Designing a minibinder against a VapC family toxin

The target is a type II toxin-antitoxin system VapC family toxin from Hyphomicrobiales.

Target sequence: MPRAVDTNIFVRFLVDDGSKHVALARRVFADGQVFVPVSVMLESEWVLRSNFGFKRDQICDAFERLLGVASITIQDDNTVENAVASCRRGLDFADALHLHSSDGCEVFYTFDDLFIRKAKRATSVPPVRRPPIPKHGKELERKQ

Starting binder sequence: NPLDPLDFDEKFEEAKKTLSKEGFKKWGAEYGEEIEREATKALREAVEAGKSEEEVARLKRRARAFASYFTRQVEAVLAE

All structures, and all gains or losses in binding, are computed predictions that no measurement has confirmed.

What do L6Y in the binder's first helix and R61H in its third do to the starting design?

Prediction: Binding is greatly reduced. Binder Leu6 originally rests against target Val69, while binder Arg61 lies along target Asp77 and Asn78 and forms a salt bridge with Asp77. The mutant cannot be placed reliably on the target. Histidine is shorter than arginine and mostly uncharged, so it probably cannot keep the bridge, though the bulkier tyrosine may also be responsible. The starting design remains the current lead.

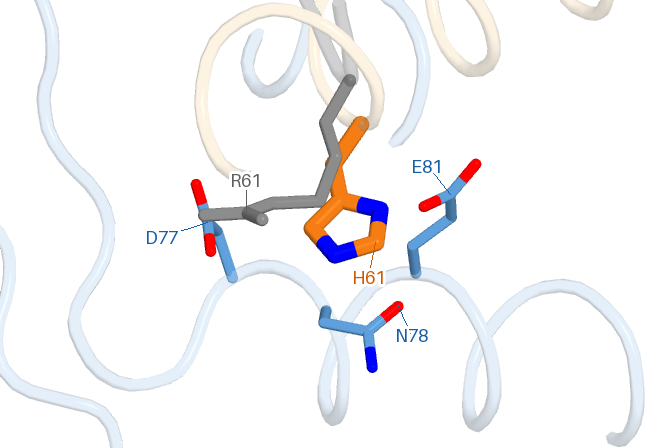
R61H near target Asp77, Asn78 and Glu81, with the old side chain in gray, the new one in orange and target residues in blue. Here and below, any dashes link polar atoms that lie close in one sampled model; the description keeps to bonds found in a majority of the models.

How does the binder respond to F66V and F70H, both in its third helix?

Prediction: This mutant is expected to be a stronger binder. Binder Phe66 only grazes target Gly68, whereas Val66 settles against it, perhaps because a compact side chain fits better against the backbone that glycine leaves exposed. Binder position 70 makes no lasting contact as either residue. The gain comes even though binder Arg62 loses its hydrogen bonds to target Thr73 and the backbone of Val69 and Ile72. Neither change can be credited alone, and both enter the current lead.

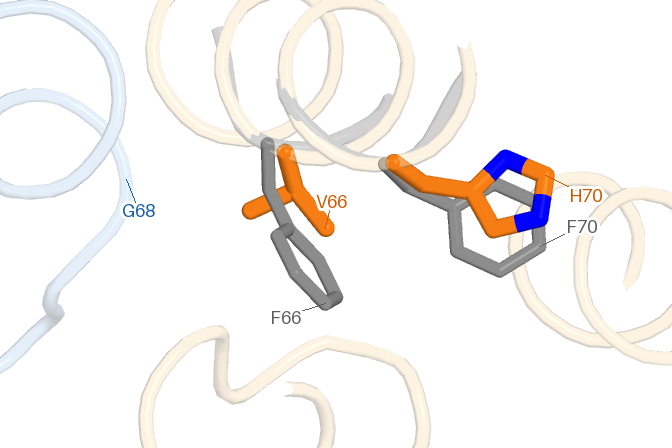
F66V and F70H, with target Gly68.

What happens when P5V, R62Y and R64N are added?

Prediction: The changes are expected to reduce affinity sharply. In the current lead, binder Pro5 touches target Arg65, Gly68 and Val69, binder Arg62 lies against target Gly68 and Ala70, and binder Arg64 pairs with target Glu81. No dependable binding mode emerges for the mutant. Neutral asparagine cannot form that salt bridge, but the other changes could matter as much. None is kept.

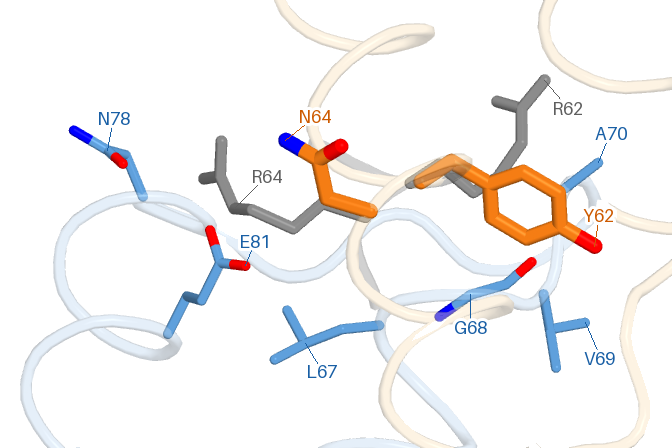
R62Y and R64N laid onto the earlier design's pose, near target Leu67 to Ala70, Asn78 and Glu81.

How does the combination of L6Y, S68F and R72N fare?

Prediction: A much weaker binder is expected. Besides the contact of binder Leu6 with target Val69, the changes affect the polar groups around target Glu64, which takes a hydrogen bond from binder Ser68 and a salt bridge from binder Arg72. Phenylalanine cannot supply the former, nor asparagine the latter, which may be why the mutant has no well-defined position on the target. The current lead stands.

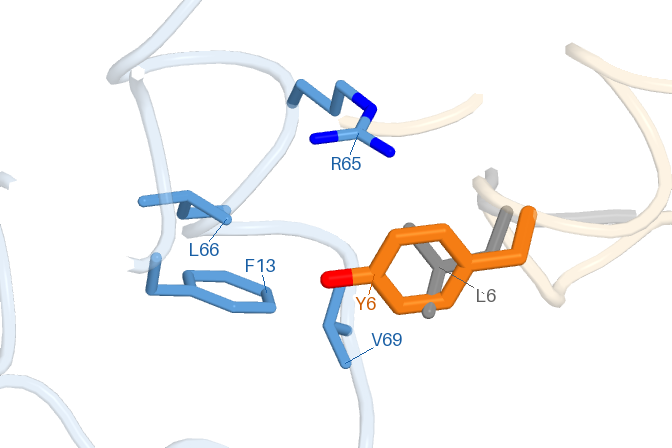
L6Y laid onto the earlier design's pose, near target Phe13, Arg65, Leu66 and Val69.

What is the effect of L6E together with R62L?

Prediction: Binding is strongly reduced. Binder Leu6 and Arg62 normally cover the target loop at Val69 and Ala70 and the adjacent Gly68, but the mutant's placement is uncertain. Glutamate would bring a charge against a nonpolar valine, and leucine lacks arginine's reach and polar tip. Either could be costly, and both are dropped.

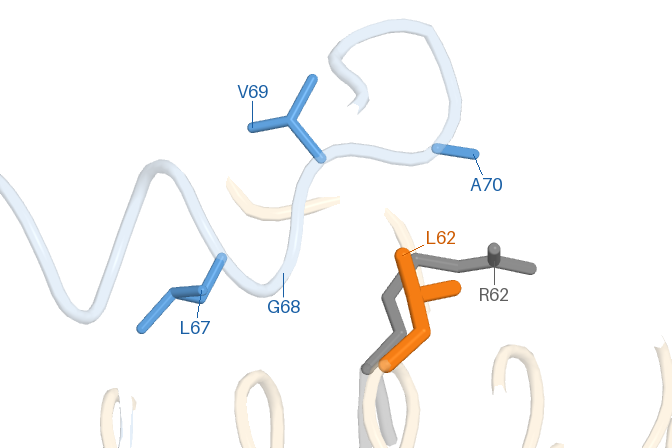
R62L, with target Leu67, Gly68, Val69 and Ala70.

What follows from R61E, Y69W and R72Y, all in the third helix?

Prediction: Affinity is expected to fall steeply. Binder Arg61 and Arg72 form salt bridges with target Asp77 and Glu64 respectively, and binder Tyr69 lies against target Glu64 and Arg65. The mutant yields no credible complex. Glu61 would face an acid with an acid, Tyr72 has no positive charge to offer, and the larger Trp69 may not fit. The current lead is retained.

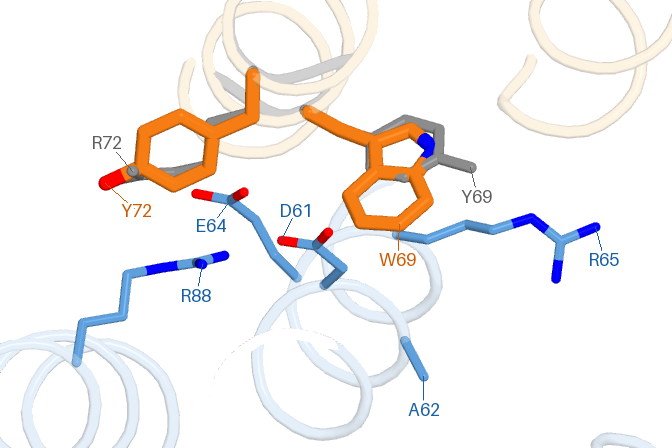
Y69W and R72Y laid onto the earlier design's pose, near target Asp61, Ala62, Glu64, Arg65 and Arg88.

What comes of P2V in the binder's opening loop and A39S in its second helix?

Prediction: Binding is improved. Neither position holds a steady contact with the target before or after, so the contacts do not explain the gain. An effect on the binder's own shape or flexibility is possible. Both changes are carried into the current lead.

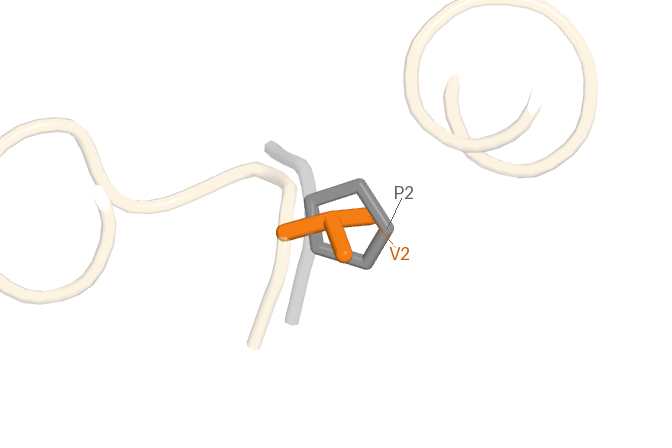
P2V, with no target residue close enough to be drawn.

How do R58K and K60E in the third helix affect the design?

Prediction: The pair is expected to reduce affinity. Binder Arg58 forms a salt bridge with target Asp77, while Lys58 only brushes Asp77 and Thr73. Lysine keeps the charge, but is shorter and lacks the broad guanidinium group that pairs well with a carboxylate. Binder position 60 has no regular target contact either way, so the lost bridge is the likelier cause, although Glu60 adds negative charge near an acidic surface. Neither change is kept.

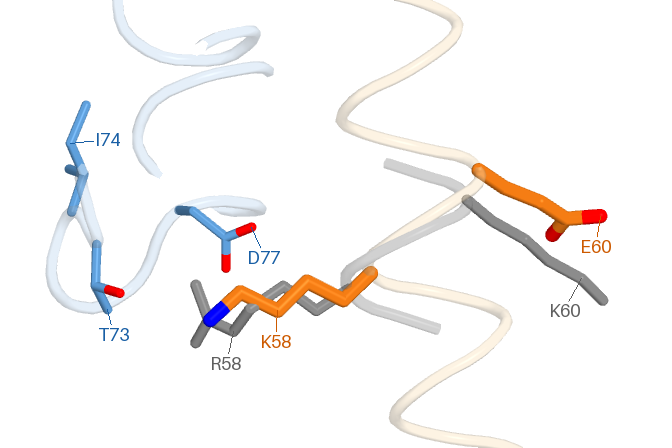
R58K and K60E, with target Thr73, Ile74 and Asp77.

What happens with D9A, E30A and R58K, one in each helix?

Prediction: This mutant is expected to be a far weaker binder. Binder Asp9 lies against target Arg65 and forms a salt bridge with it, and Ala9 gives up that contact. Binder Lys58 again only skims target Asp77 and Thr73, while binder position 30 stays out of the interface. Losing charge pairs on both the first and third helices plausibly explains the large drop. The current lead stays.

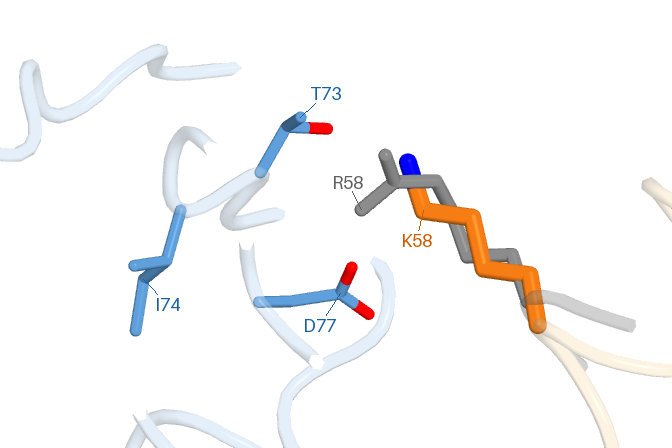
R58K, with target Thr73, Ile74 and Asp77.

What do the neighboring changes P5I and L6I do?

Prediction: Binding is reduced. Binder Pro5 and Leu6 sit against target Val69, with Pro5 also on Gly68. In the mutant the binder shifts, Ile5 loses steady contact and Ile6 meets target Phe13 instead. Binder Leu3 gains a contact with target Ala62, as does binder Tyr69 with target Asp61. However, the salt bridge from binder Asp9 to target Arg65 disappears, along with the hydrogen bond from binder Gln73 to target Asp61. Shape seems to matter here as well as hydrophobicity, and the changes are set aside.

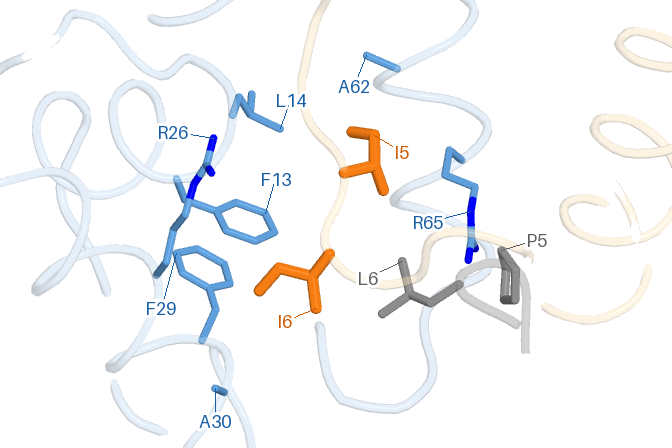
L6I and P5I, with the old binder laid onto the new pose, near target residues including Phe13, Ala62 and Arg65.

How does the binder fare with R62I and Y69D?

Prediction: A large loss of affinity is expected. Binder Arg62 normally meets target Gly68 and Ala70, and the ring of binder Tyr69 covers target Glu64 and Arg65. The mutant finds no convincing place to bind. Aspartate would remove the ring and put a negative charge near target Glu64, while branched isoleucine may sit poorly against the loop. Both are discarded.

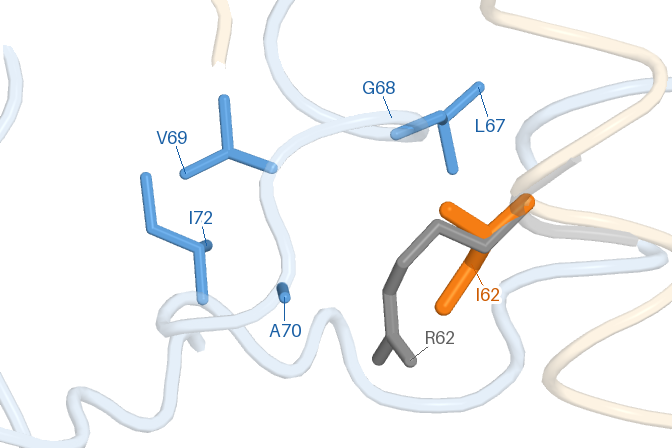
R62I laid onto the earlier design's pose, near target Leu67 to Ala70 and Ile72.

What results from D4S in the opening loop and D9E in the first helix?

Prediction: Binding is greatly reduced. Binder Asp4 has no stable target contact, and binder Asp9 pairs with target Arg65. Glutamate preserves that charge, yet the mutant's position on the target is unresolved. Its extra length might misalign the pair, or Ser4 might alter the start of the helix, but the contacts do not settle the matter. The current lead holds.

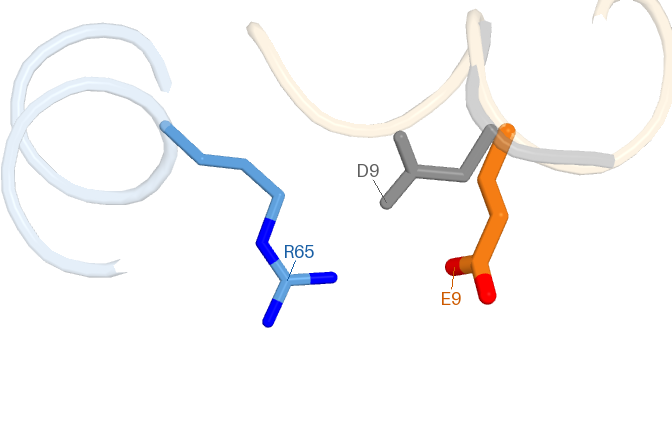
D9E laid onto the earlier design's pose, near target Arg65.

What is the effect of pairing Y69W with R72E?

Prediction: The mutant is expected to bind much more weakly. Binder Tyr69 and Arg72 both engage target Glu64, and Arg72 also lies against the similarly charged target Arg88. Glutamate could in principle attract Arg88, but would exchange the Glu64 salt bridge for repulsion. No reliable complex is modelled, which suggests the exchange is poor, though Trp69 may share the blame. Neither change is adopted.

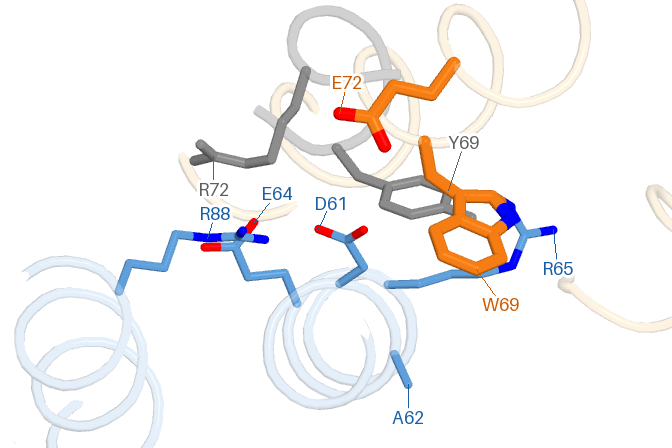
Y69W and R72E, with target Asp61, Ala62, Glu64, Arg65 and Arg88.

What do D9A and R58K do as a pair?

Prediction: They are expected to reduce affinity greatly. Binder Ala9 loses the salt bridge with target Arg65, binder Lys58 hardly reaches target Asp77, and binder Leu6 comes away from target Val69. The earlier large drop thus recurs without E30A, so that change is not needed to explain it. The current lead is unchanged.

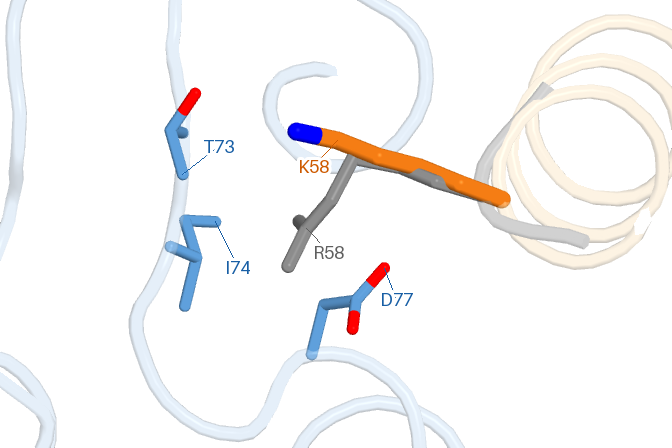
R58K, with target Thr73, Ile74 and Asp77.

How does D9Q fare alongside R58K?

Prediction: Binding is reduced. Binder Gln9 and Lys58 make only glancing contact with target Arg65 and Asp77 respectively, in place of salt bridges. Binder Tyr69 gains contact with target Asp61 and a hydrogen bond to target Arg65. The loss is milder than with D9A and R58K, so glutamine appears better tolerated than alanine, perhaps through its residual contact and the adjustment of Tyr69. The mutant is not carried forward.

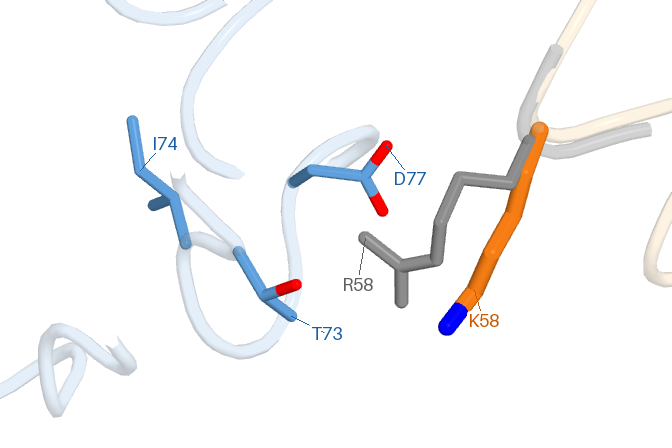
R58K beside target Thr73, Ile74 and Asp77.

What happens when L3Y, L6F and R62L are combined?

Prediction: A far weaker binder is expected. Binder Leu3 just grazes target Gly68, binder Leu6 touches target Val69, and binder Arg62 covers target Gly68 and Ala70. All the changes therefore converge on one small patch, and the mutant cannot be positioned with confidence. The aromatic rings may crowd it, or the loss of arginine may be enough. The current lead stays.

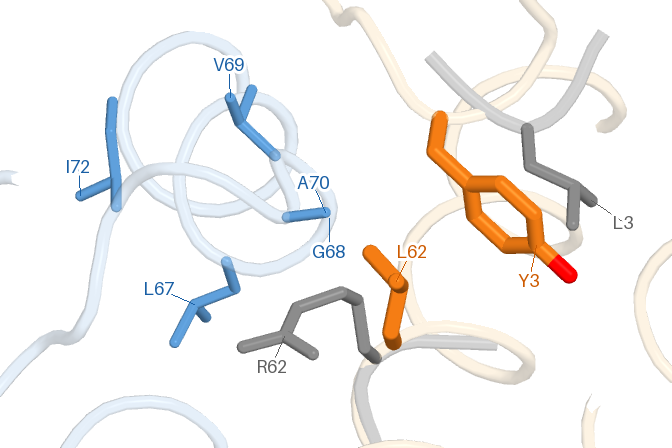
R62L and L3Y laid onto the earlier design's pose, near target Leu67 to Ala70 and Ile72.

What do F12L, E30A and A63F, one in each helix, do together?

Prediction: They are expected to enhance affinity. None of these binder positions makes a persistent target contact before or after, leaving the gain unexplained by the interface. A smaller side chain at 12 and a larger one at 63 might adjust how the binder's helices fit together. All three changes join the current lead.

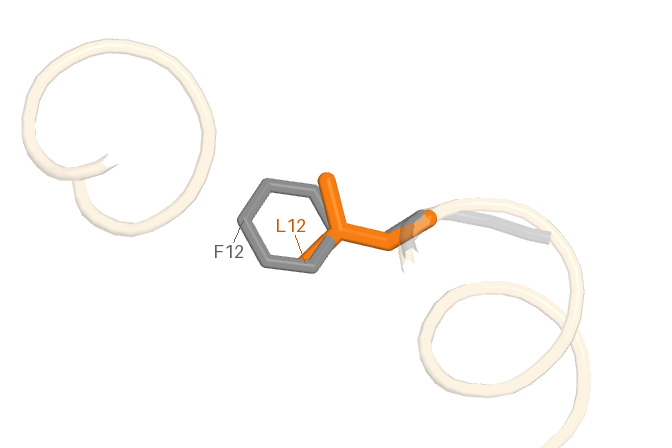
F12L, with no target residue close enough to be drawn.

How does the design respond to R62V and R64N?

Prediction: Binding is sharply reduced. Binder Val62 still touches target Gly68 and Ala70, but binder Asn64 loses the salt bridge with target Glu81. Binder Arg58 gives up its bridge to target Asp77 and gains a hydrogen bond to the backbone of target Ala70, while binder Leu6 leaves target Val69. Keeping the contacts at position 62 is evidently not enough, and the lost charge pairs are a likely cause. The changes are not kept.

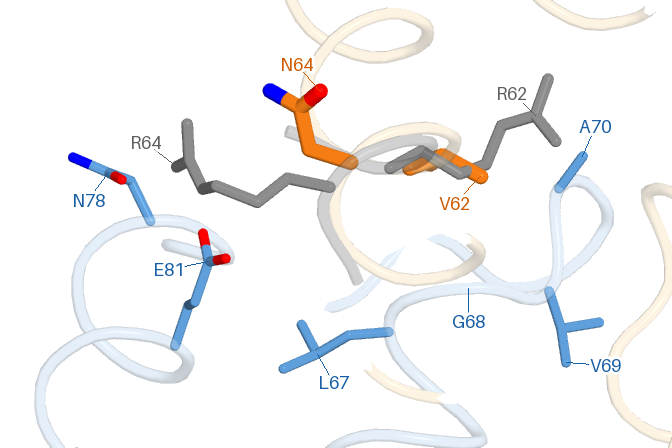
R62V and R64N, with target Leu67 to Ala70, Asn78 and Glu81.

The best design overall carries P2V, F12L, E30A, A39S, A63F, F66V and F70H. It has a confidently modelled interface and is expected to be a much stronger binder than the starting design.

Final binder sequence: NVLDPLDFDEKLEEAKKTLSKEGFKKWGAAYGEEIERESTKALREAVEAGKSEEEVARLKRRFRAVASYHTRQVEAVLAE

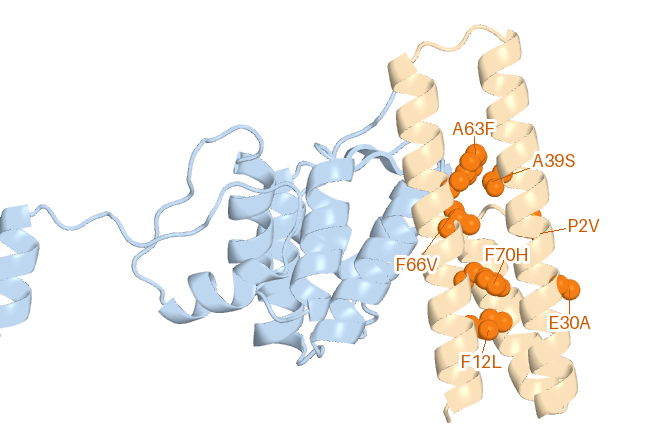
The final complex, with the target in pale blue, the binder in pale orange and the side chains that differ from the start as orange spheres.

Against this target, the predictions favor a third helix that presents arginines to acidic residues: binder Arg58 and Arg61 to target Asp77, binder Arg64 to target Glu81, and binder Arg72 to target Glu64. Binder Ser68 and Gln73 add hydrogen bonds to target Glu64 and Asp61 respectively, and the ring of binder Tyr69 covers target Glu64 and Arg65. From the first helix, the short, acidic Asp9 complements target Arg65.

The target's stretch from Leu67 to Ala70 appears to want a close fit, supplied by binder Pro5, Leu6, Ala65, Val66 and the long side chain of Arg62. Every mutant that replaces binder Leu6 or Arg62 has reduced predicted binding, although each also carries other changes. The predictions likewise argue against neutralizing or reversing the paired charges, and even swaps such as R58K and D9E appear only in mutants expected to be weaker. They favor preserving these contacts, placing a compact side chain at binder position 66, and seeking further gains at positions outside the interface.